# Fitting a nanobody to a Nudix hydrolase

How can a binder grip a surface that mixes nonpolar patches, exposed backbone and charges of both signs? Burying nonpolar atoms is generally favorable, but polar groups that lose their water need new partners. That is the problem posed by this site, built mostly from strands, on a Nudix hydrolase domain-containing protein from the Microgenomates group.

Target: MLTCYFENGKKTSLRHAVIDVMIIEQNRILLVKRAPHISNGNKWALPGGYVDRGEFINDTAIREAREETGYDIDLGPLFRVNDNPNRRNEDRQNISFIYLAKFVKKVGTMDKESTEIRWFDLDKLPEEEDFAFDHRDNIRLYLQHQKKPFLLPIIGKIDTYGI

Starting nanobody: QVQLQESGGGLVQAGGSLRLSCAASGNIPIIYNSGWYRQAPGKEREFVASIYSSGITNYADSVKGRFTISRDNAKNTVYLQMNSLKPEDTAVYYCAVRVDWDSGPANSYDYWGQGTQVTVSS

Backbone model:
């Protein structure tokens, strides 16, 4: 949990804005493998990170994709707001904004918070235990949306989607 | 039901400049990608420039450094600033947009304009 202070010095505890990006192309998704020494190390995750001070969330999505994968993206619609306060394997109280995106071009190399990037076929994803946090749930929701589109974004509990 | 109208074409001397505009009208959803293509007589349509909702731009090698694509989201208008024009730039210029997220890859387009003639005299 992160502790925050207002400008007047008053202490508070706030939930943090995080962006995650589902970069999807030709029925494949781009995942990053987290470094061994960080939380959920050696597991696959969506590219993403914290919204920085002074940053719009669309700009966060583009920046994090570029930093973690070396790719420029075409940013799509907001897919989900994951506001679950009881997420598995997570102690930061994040509120995650999950975007759809498409690959545009390679513009660099990935930065060092991950050890690998890889395209996975959507029908051959890593097993649940090999995913960081609850990130696999987003991809399972996306597969349902492909079959039968529903209104976006998804907000709130997802048990009605059988997940 | 997006309609695209190009404007700003015309006759210009080599070395001159033109600014093309592409205004979208109708029931305008989110525009994910906008682009300019051109077709000279007897040739296939070729890519000129594109701009994504993210602000990322791409250019054909033949126009890099001379042409600039931009957009004004409040007006639903995409521009192509063409500087240092050459006779080889003579073509009909078409704008295109992608508004359907699921219609194809990032470089695909759903709607096309009717085109505007650009003629560069030597």

All structures and statements about binding here come from computation, not experiment. Numbering runs sequentially along each chain, without an antibody scheme. Mutations are always in the nanobody, whose binding loops are CDR1, CDR2 and CDR3. Each variant is made from, and compared with, the best design so far, called the baseline.

## Variant 1

What follows from mutating tyrosine 32 to methionine, serine 54 to leucine and tryptophan 101 to glutamate? Tyr32 (CDR1) rests on target Gly76, and Ser54 (CDR2) on target Ile62. Trp101 (CDR3) covers target Asp74 through Pro77 and Leu100 through Lys102, with a backbone hydrogen bond to Lys102.

Result: The variant is predicted to bind far worse and has no reliable pose. Putting a charge where a broad ring lay, near target Asp74, is a plausible cause, though the mutations cannot be separated.

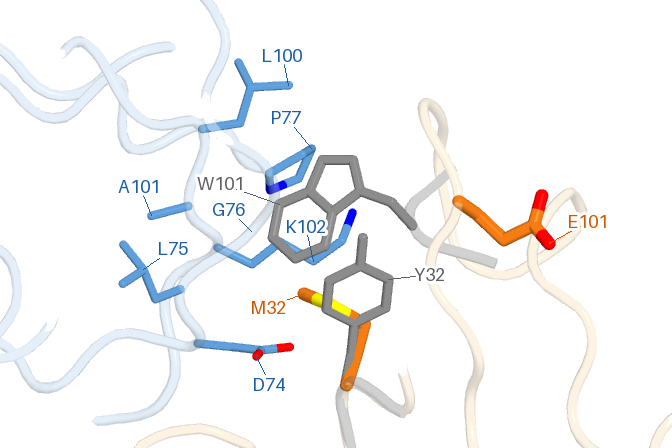
Tryptophan 101 to glutamate and tyrosine 32 to methionine, overlaid on the baseline pose near target Gly76 and Leu100, with old side chains gray, new ones orange and target residues blue. The close-ups each come from a single predicted structure, whose polar contacts are dashed; some don't hold up in repeat predictions, and the text doesn't count them.

## Variant 2

How about asparagine 58 to tyrosine, tryptophan 101 to leucine and glycine 104 to glutamine? Asn58 (CDR2) packs against and hydrogen-bonds to target Lys105. Trp101 and Gly104 (CDR3) each make a backbone hydrogen bond to target Lys102.

Result: Predicted binding is much worse, with no dependable placement. Leucine is nonpolar but may cover too little surface, and either other mutation could contribute.

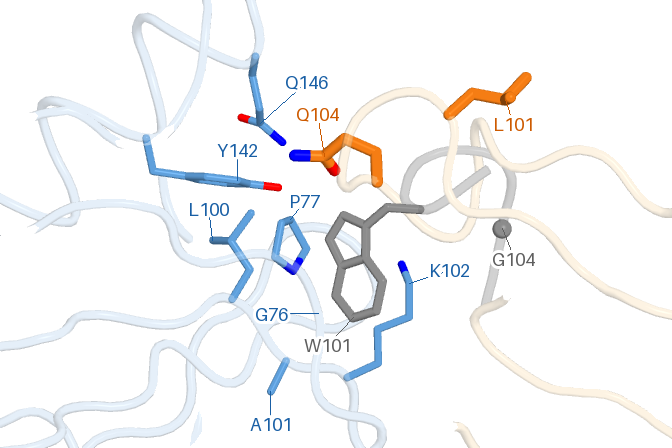
Tryptophan 101 to leucine and glycine 104 to glutamine, overlaid on the baseline pose near target Leu100, Lys102 and Tyr142.

## Variant 3

What is the effect of serine 54 to threonine, isoleucine 56 to valine and aspartate 102 to phenylalanine? In CDR2, Ser54 touches target Ile62 and Ile56 touches target Asp72. Asp102 (CDR3) has no lasting contact.

Result: This variant is predicted to bind better and becomes the baseline, carrying all three mutations forward. Thr54 packs on target Ile62 and Leu75 and hydrogen-bonds to the Ile73 backbone, while Val56 still meets Asp72. The nanobody's Phe102 reaches target Pro77, Leu100 and His145. The added packing and hydrogen bond plausibly outweigh a new like-charge approach between nanobody Arg98 and target Lys102, but no mutation earns the credit alone.

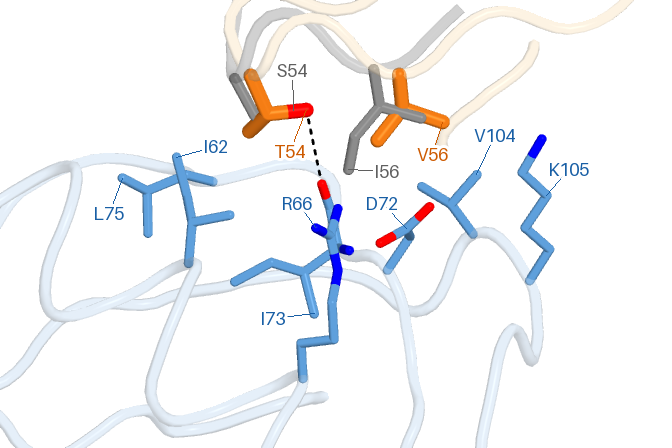
Isoleucine 56 to valine and serine 54 to threonine, with target Ile62, Asp72, Ile73 and Leu75.

## Variant 4

What happens with tyrosine 52 to asparagine and threonine 57 to isoleucine, both in CDR2? Tyr52 lies against target Asp74 and Val104, and Thr57 makes a backbone hydrogen bond to target Lys105.

Result: The variant is predicted to bind much worse, and its position is uncertain. Isoleucine can in principle keep a backbone bond, so the lost ring is the likelier suspect.

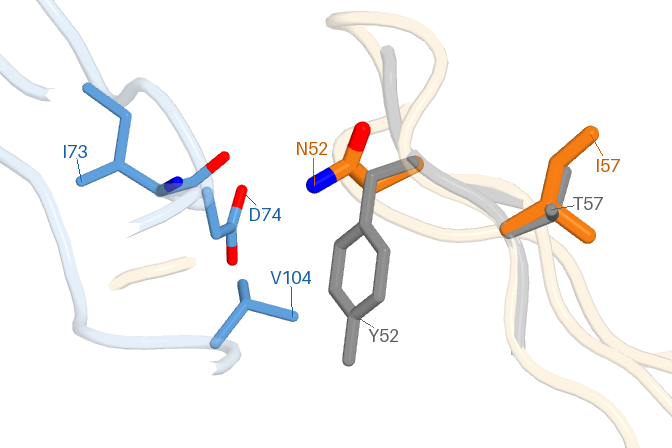
Tyrosine 52 to asparagine and threonine 57 to isoleucine, overlaid on the baseline pose near target Asp74 and Val104.

## Variant 5

What does proline 105 to glycine do alone? Pro105 (CDR3) only grazes target Lys102.

Result: Predicted binding is far worse, and no trustworthy pose emerges. So light a contact does not explain this. Glycine's flexibility may unsettle this particular version of the loop.

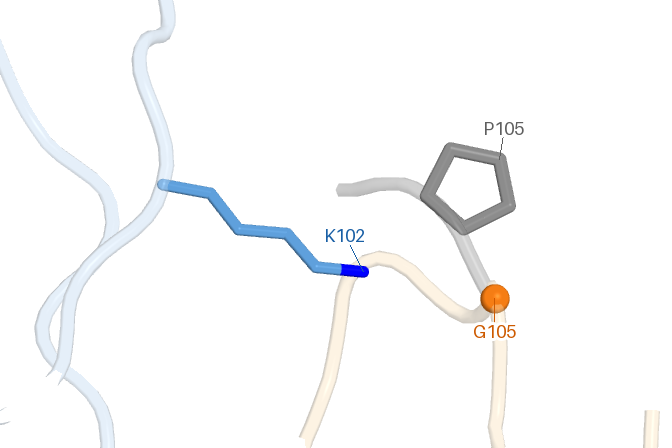
Proline 105 to glycine, with target Lys102.

## Variant 6

How do tyrosine 32 to phenylalanine, threonine 54 to serine and glycine 104 to leucine fare? Tyr32 touches target Gly76, Thr54 meets target Ile62, Ile73 and Leu75, and Gly104 bonds through its backbone to target Lys102.

Result: The combination is predicted to bind far worse, without a settled pose. The first two mutations remove only a hydroxyl and a methyl. Leucine is the larger change and may distort the backbone at 104.

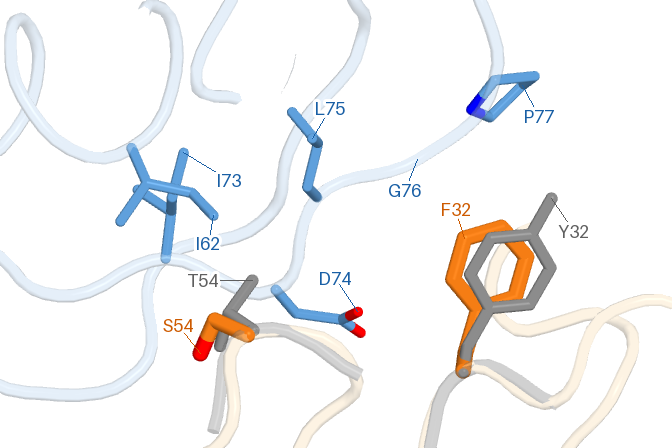
Tyrosine 32 to phenylalanine and threonine 54 to serine, overlaid on the baseline pose near target Ile62, Leu75 and Gly76.

## Variant 7

What comes of threonine 54 to isoleucine, glycine 104 to arginine and alanine 106 to phenylalanine? Thr54 hydrogen-bonds to target Ile73 and Gly104 to target Lys102, while Ala106 (CDR3) packs on target Asp74 and Lys102.

Result: Much worse binding is predicted, and the pose is unreliable. Isoleucine lacks threonine's hydroxyl, and the bulky CDR3 side chains may crowd the target, with arginine adding positive charge near its Lys102.

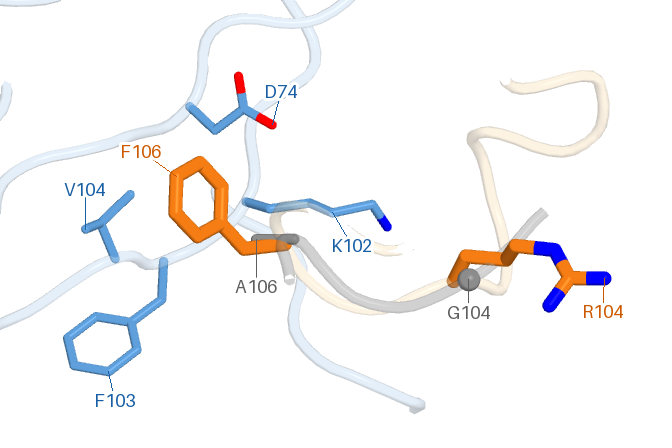
Alanine 106 to phenylalanine and glycine 104 to arginine, with target Asp74, Lys102 and Val104.

## Variant 8

What about threonine 54 to serine, phenylalanine 102 to threonine and glycine 104 to leucine? Thr54 packs on target Ile62 and Leu75, Phe102 on target Pro77, Leu100 and His145, and Gly104 bonds to target Lys102.

Result: This variant is also predicted to bind far worse, with no clear docking position. Less nonpolar surface at 54 and 102 could compound crowding at 104.

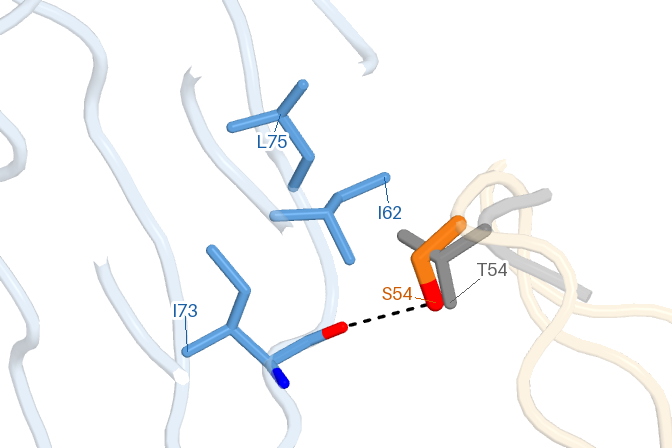
Threonine 54 to serine, with target Ile62, Ile73 and Leu75.

## Variant 9

How does the interface respond to serine 53 to asparagine and phenylalanine 102 to lysine? Ser53 (CDR2) initially hydrogen-bonded to the backbone of target Leu75 but now just brushes that residue. Phe102 lies on target Pro77, Leu100 and His145.

Result: Predicted binding is much worse, leaving no credible pose. Lysine probably suits that largely nonpolar patch poorly, though asparagine may share the blame.

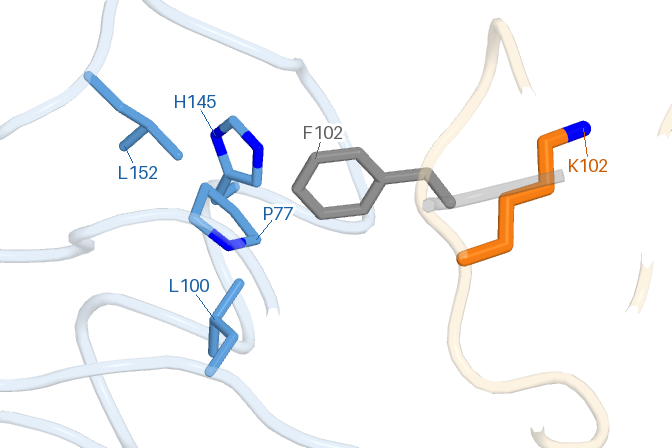
Phenylalanine 102 to lysine, with target Pro77, Leu100, His145 and Leu152.

## Variant 10

What happens with serine 53 to alanine alone? Ser53 makes only faint contact with target Leu75.

Result: The variant is predicted to bind far worse and cannot be placed confidently. The contacts offer little explanation, but the hydroxyl may support the loop's shape or an intermittent hydrogen bond.

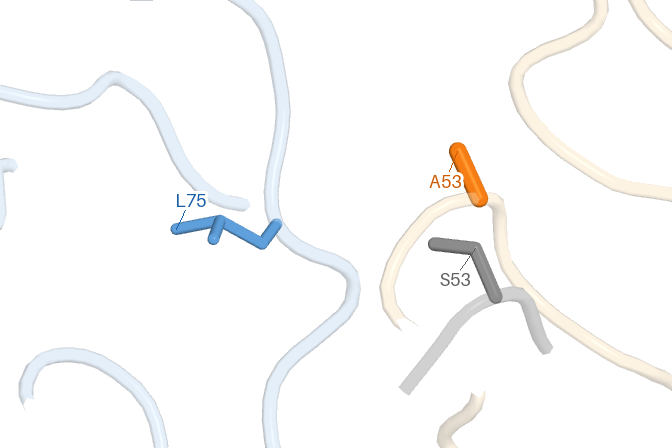
Serine 53 to alanine, with target Leu75.

## Variant 11

What does alanine 106 to valine change? The methyl of Ala106 sits against target Asp74 and Lys102.

Result: The prediction is for much worse binding, with an uncertain pose. This isolated mutation suggests there is no room for a larger side chain, consistent with the phenylalanine in variant 7.

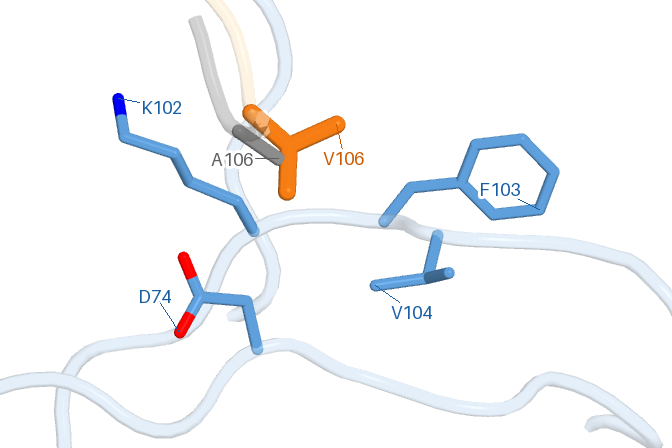
Alanine 106 to valine, with target Asp74, Lys102 and Val104.

## Variant 12

What follows from serine 53 to methionine, arginine 98 to lysine and tryptophan 101 to isoleucine? Ser53 skims target Leu75, Arg98 (CDR3) forms a salt bridge with target Asp74, and Trp101 spans target Gly76, Pro77 and Leu100 through Lys102.

Result: The design is predicted to bind far worse and lacks a dependable pose. Lysine preserves the charge, but its different geometry, the lost hydroxyl or the missing ring could each matter.

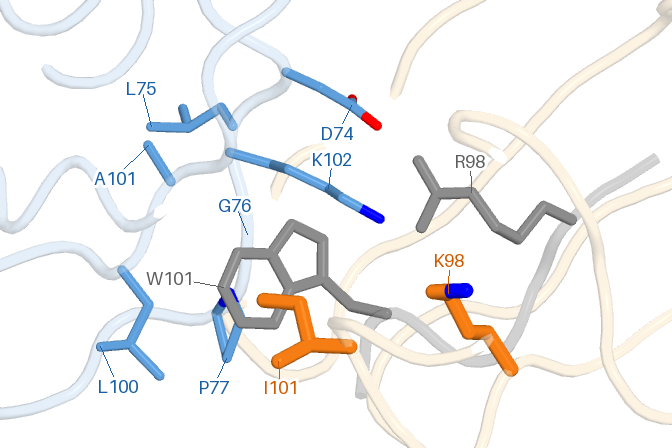
Tryptophan 101 to isoleucine and arginine 98 to lysine, with target Asp74, Pro77 and Lys102.

## Variant 13

How do arginine 98 to serine and tryptophan 101 to phenylalanine compare? Arg98 pairs with target Asp74 but lies near the like-charged Lys102, which Trp101 packs against.

Result: Predicted binding is much worse, and no pose is convincing. Any relief from repulsion apparently fails to repay the loss of the salt bridge and the smaller ring.

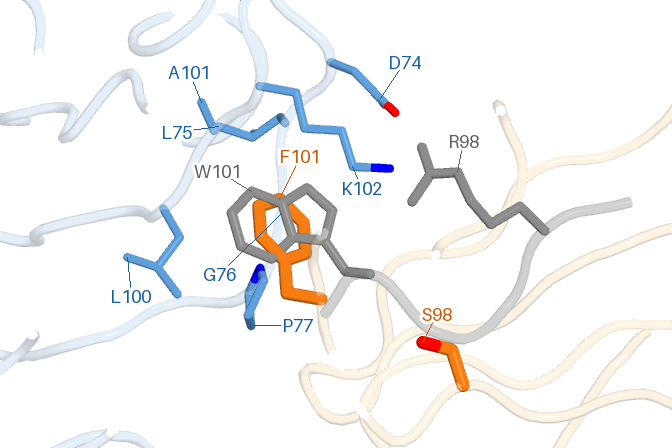
Tryptophan 101 to phenylalanine and arginine 98 to serine, with target Asp74, Leu100 and Lys102.

## Variant 14

What if tyrosine 32 goes to leucine, arginine 98 to leucine and tryptophan 101 to isoleucine? Tyr32 and Trp101 both touch target Gly76, and Arg98 pairs with target Asp74.

Result: These mutations are predicted to make binding far worse, again without a reliable pose. Branched aliphatic side chains probably cannot replace flat rings and a charge partner together.

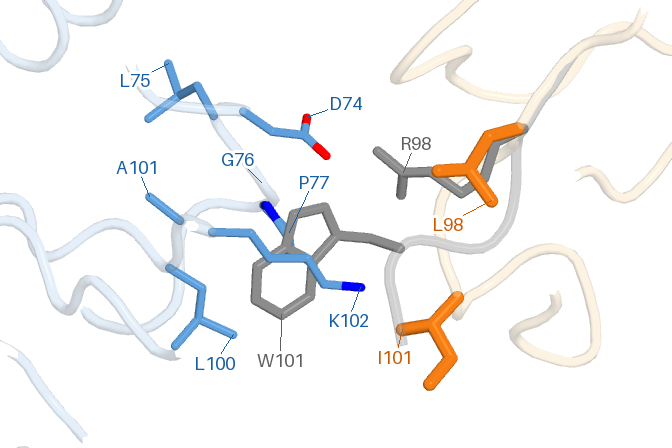
Tryptophan 101 to isoleucine and arginine 98 to leucine, overlaid on the baseline pose near target Asp74, Gly76 and Lys102.

## Variant 15

What is the effect of proline 29 to arginine? Pro29 (CDR1) has no persistent contact with the target.

Result: The variant is predicted to bind better and becomes the baseline. Arg29 makes no lasting contact either, and nanobody Phe102 loses its packing on target Pro77. The contacts do not explain the gain, which might reflect loop shape or overall charge.

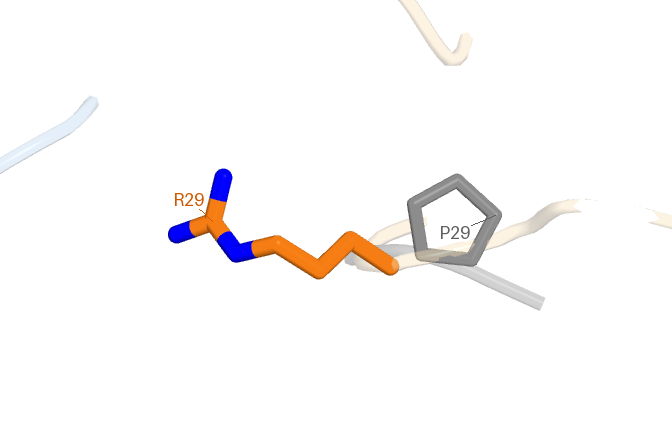
Proline 29 to arginine, with no target residue near enough to draw.

## Variant 16

What happens with aspartate 100 to threonine and proline 105 to glycine? Asp100 (CDR3) makes no steady target contact, and Pro105 grazes target Lys102.

Result: The pair is predicted to bind better, and both mutations enter the baseline. Thr100 has no steady contact and Gly105 only brushes target Lys102, but nanobody Arg98 now packs against that lysine. Glycine 105 was unfavorable in variant 5, so its effect apparently depends on context, perhaps on Thr100, Arg29 or both.

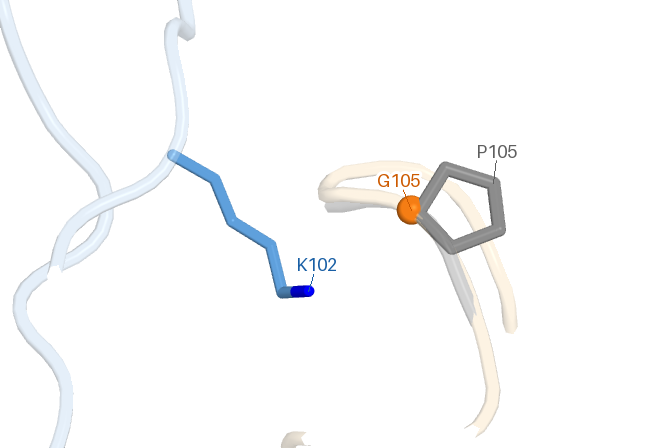
Proline 105 to glycine, with target Lys102.

## What the predictions favor

Variant 16 is the best design overall, with a confidently modelled interface. It is predicted to bind far better than the starting nanobody and carries Arg29, Thr54, Val56, Thr100, Phe102 and Gly105.

Final nanobody: QVQLQESGGGLVQAGGSLRLSCAASGNIRIIYNSGWYRQAPGKEREFVASIYSTGVTNYADSVKGRFTISRDNAKNTVYLQMNSLKPEDTAVYYCAVRVTWFSGGANSYDYWGQGTQVTVSS

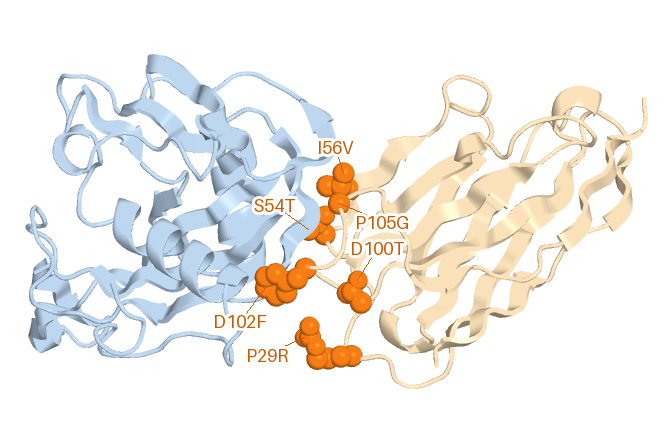
The final complex, with the target pale blue, the nanobody pale orange and side chains that differ from the start as orange spheres.

The predictions favor aromatic cover from the nanobody: Trp101 across the target strands bearing Gly76 and Ala101, Phe102 on target Leu100, His145 and Leu152, Tyr32 on target Gly76, and Tyr52 on target Asp74 and Val104. They also favor polar partners: Arg98 for target Asp74, Thr54 for the target's Ile73 backbone, Thr57 and Asn58 for target Lys105, and the backbones of Trp101 and Gly104 for target Lys102. These preferences rest on modelled contacts and combined mutations, so individual contributions remain uncertain.

Single mutations argue for keeping the nanobody's Ser53 hydroxyl and small Ala106, and for arginine over proline at 29. Glycine at 105 is favored only alongside Arg29 and Thr100. The predictions advise against shrinking or charging the aromatic positions, replacing Arg98, or adding bulk at 104 and 106.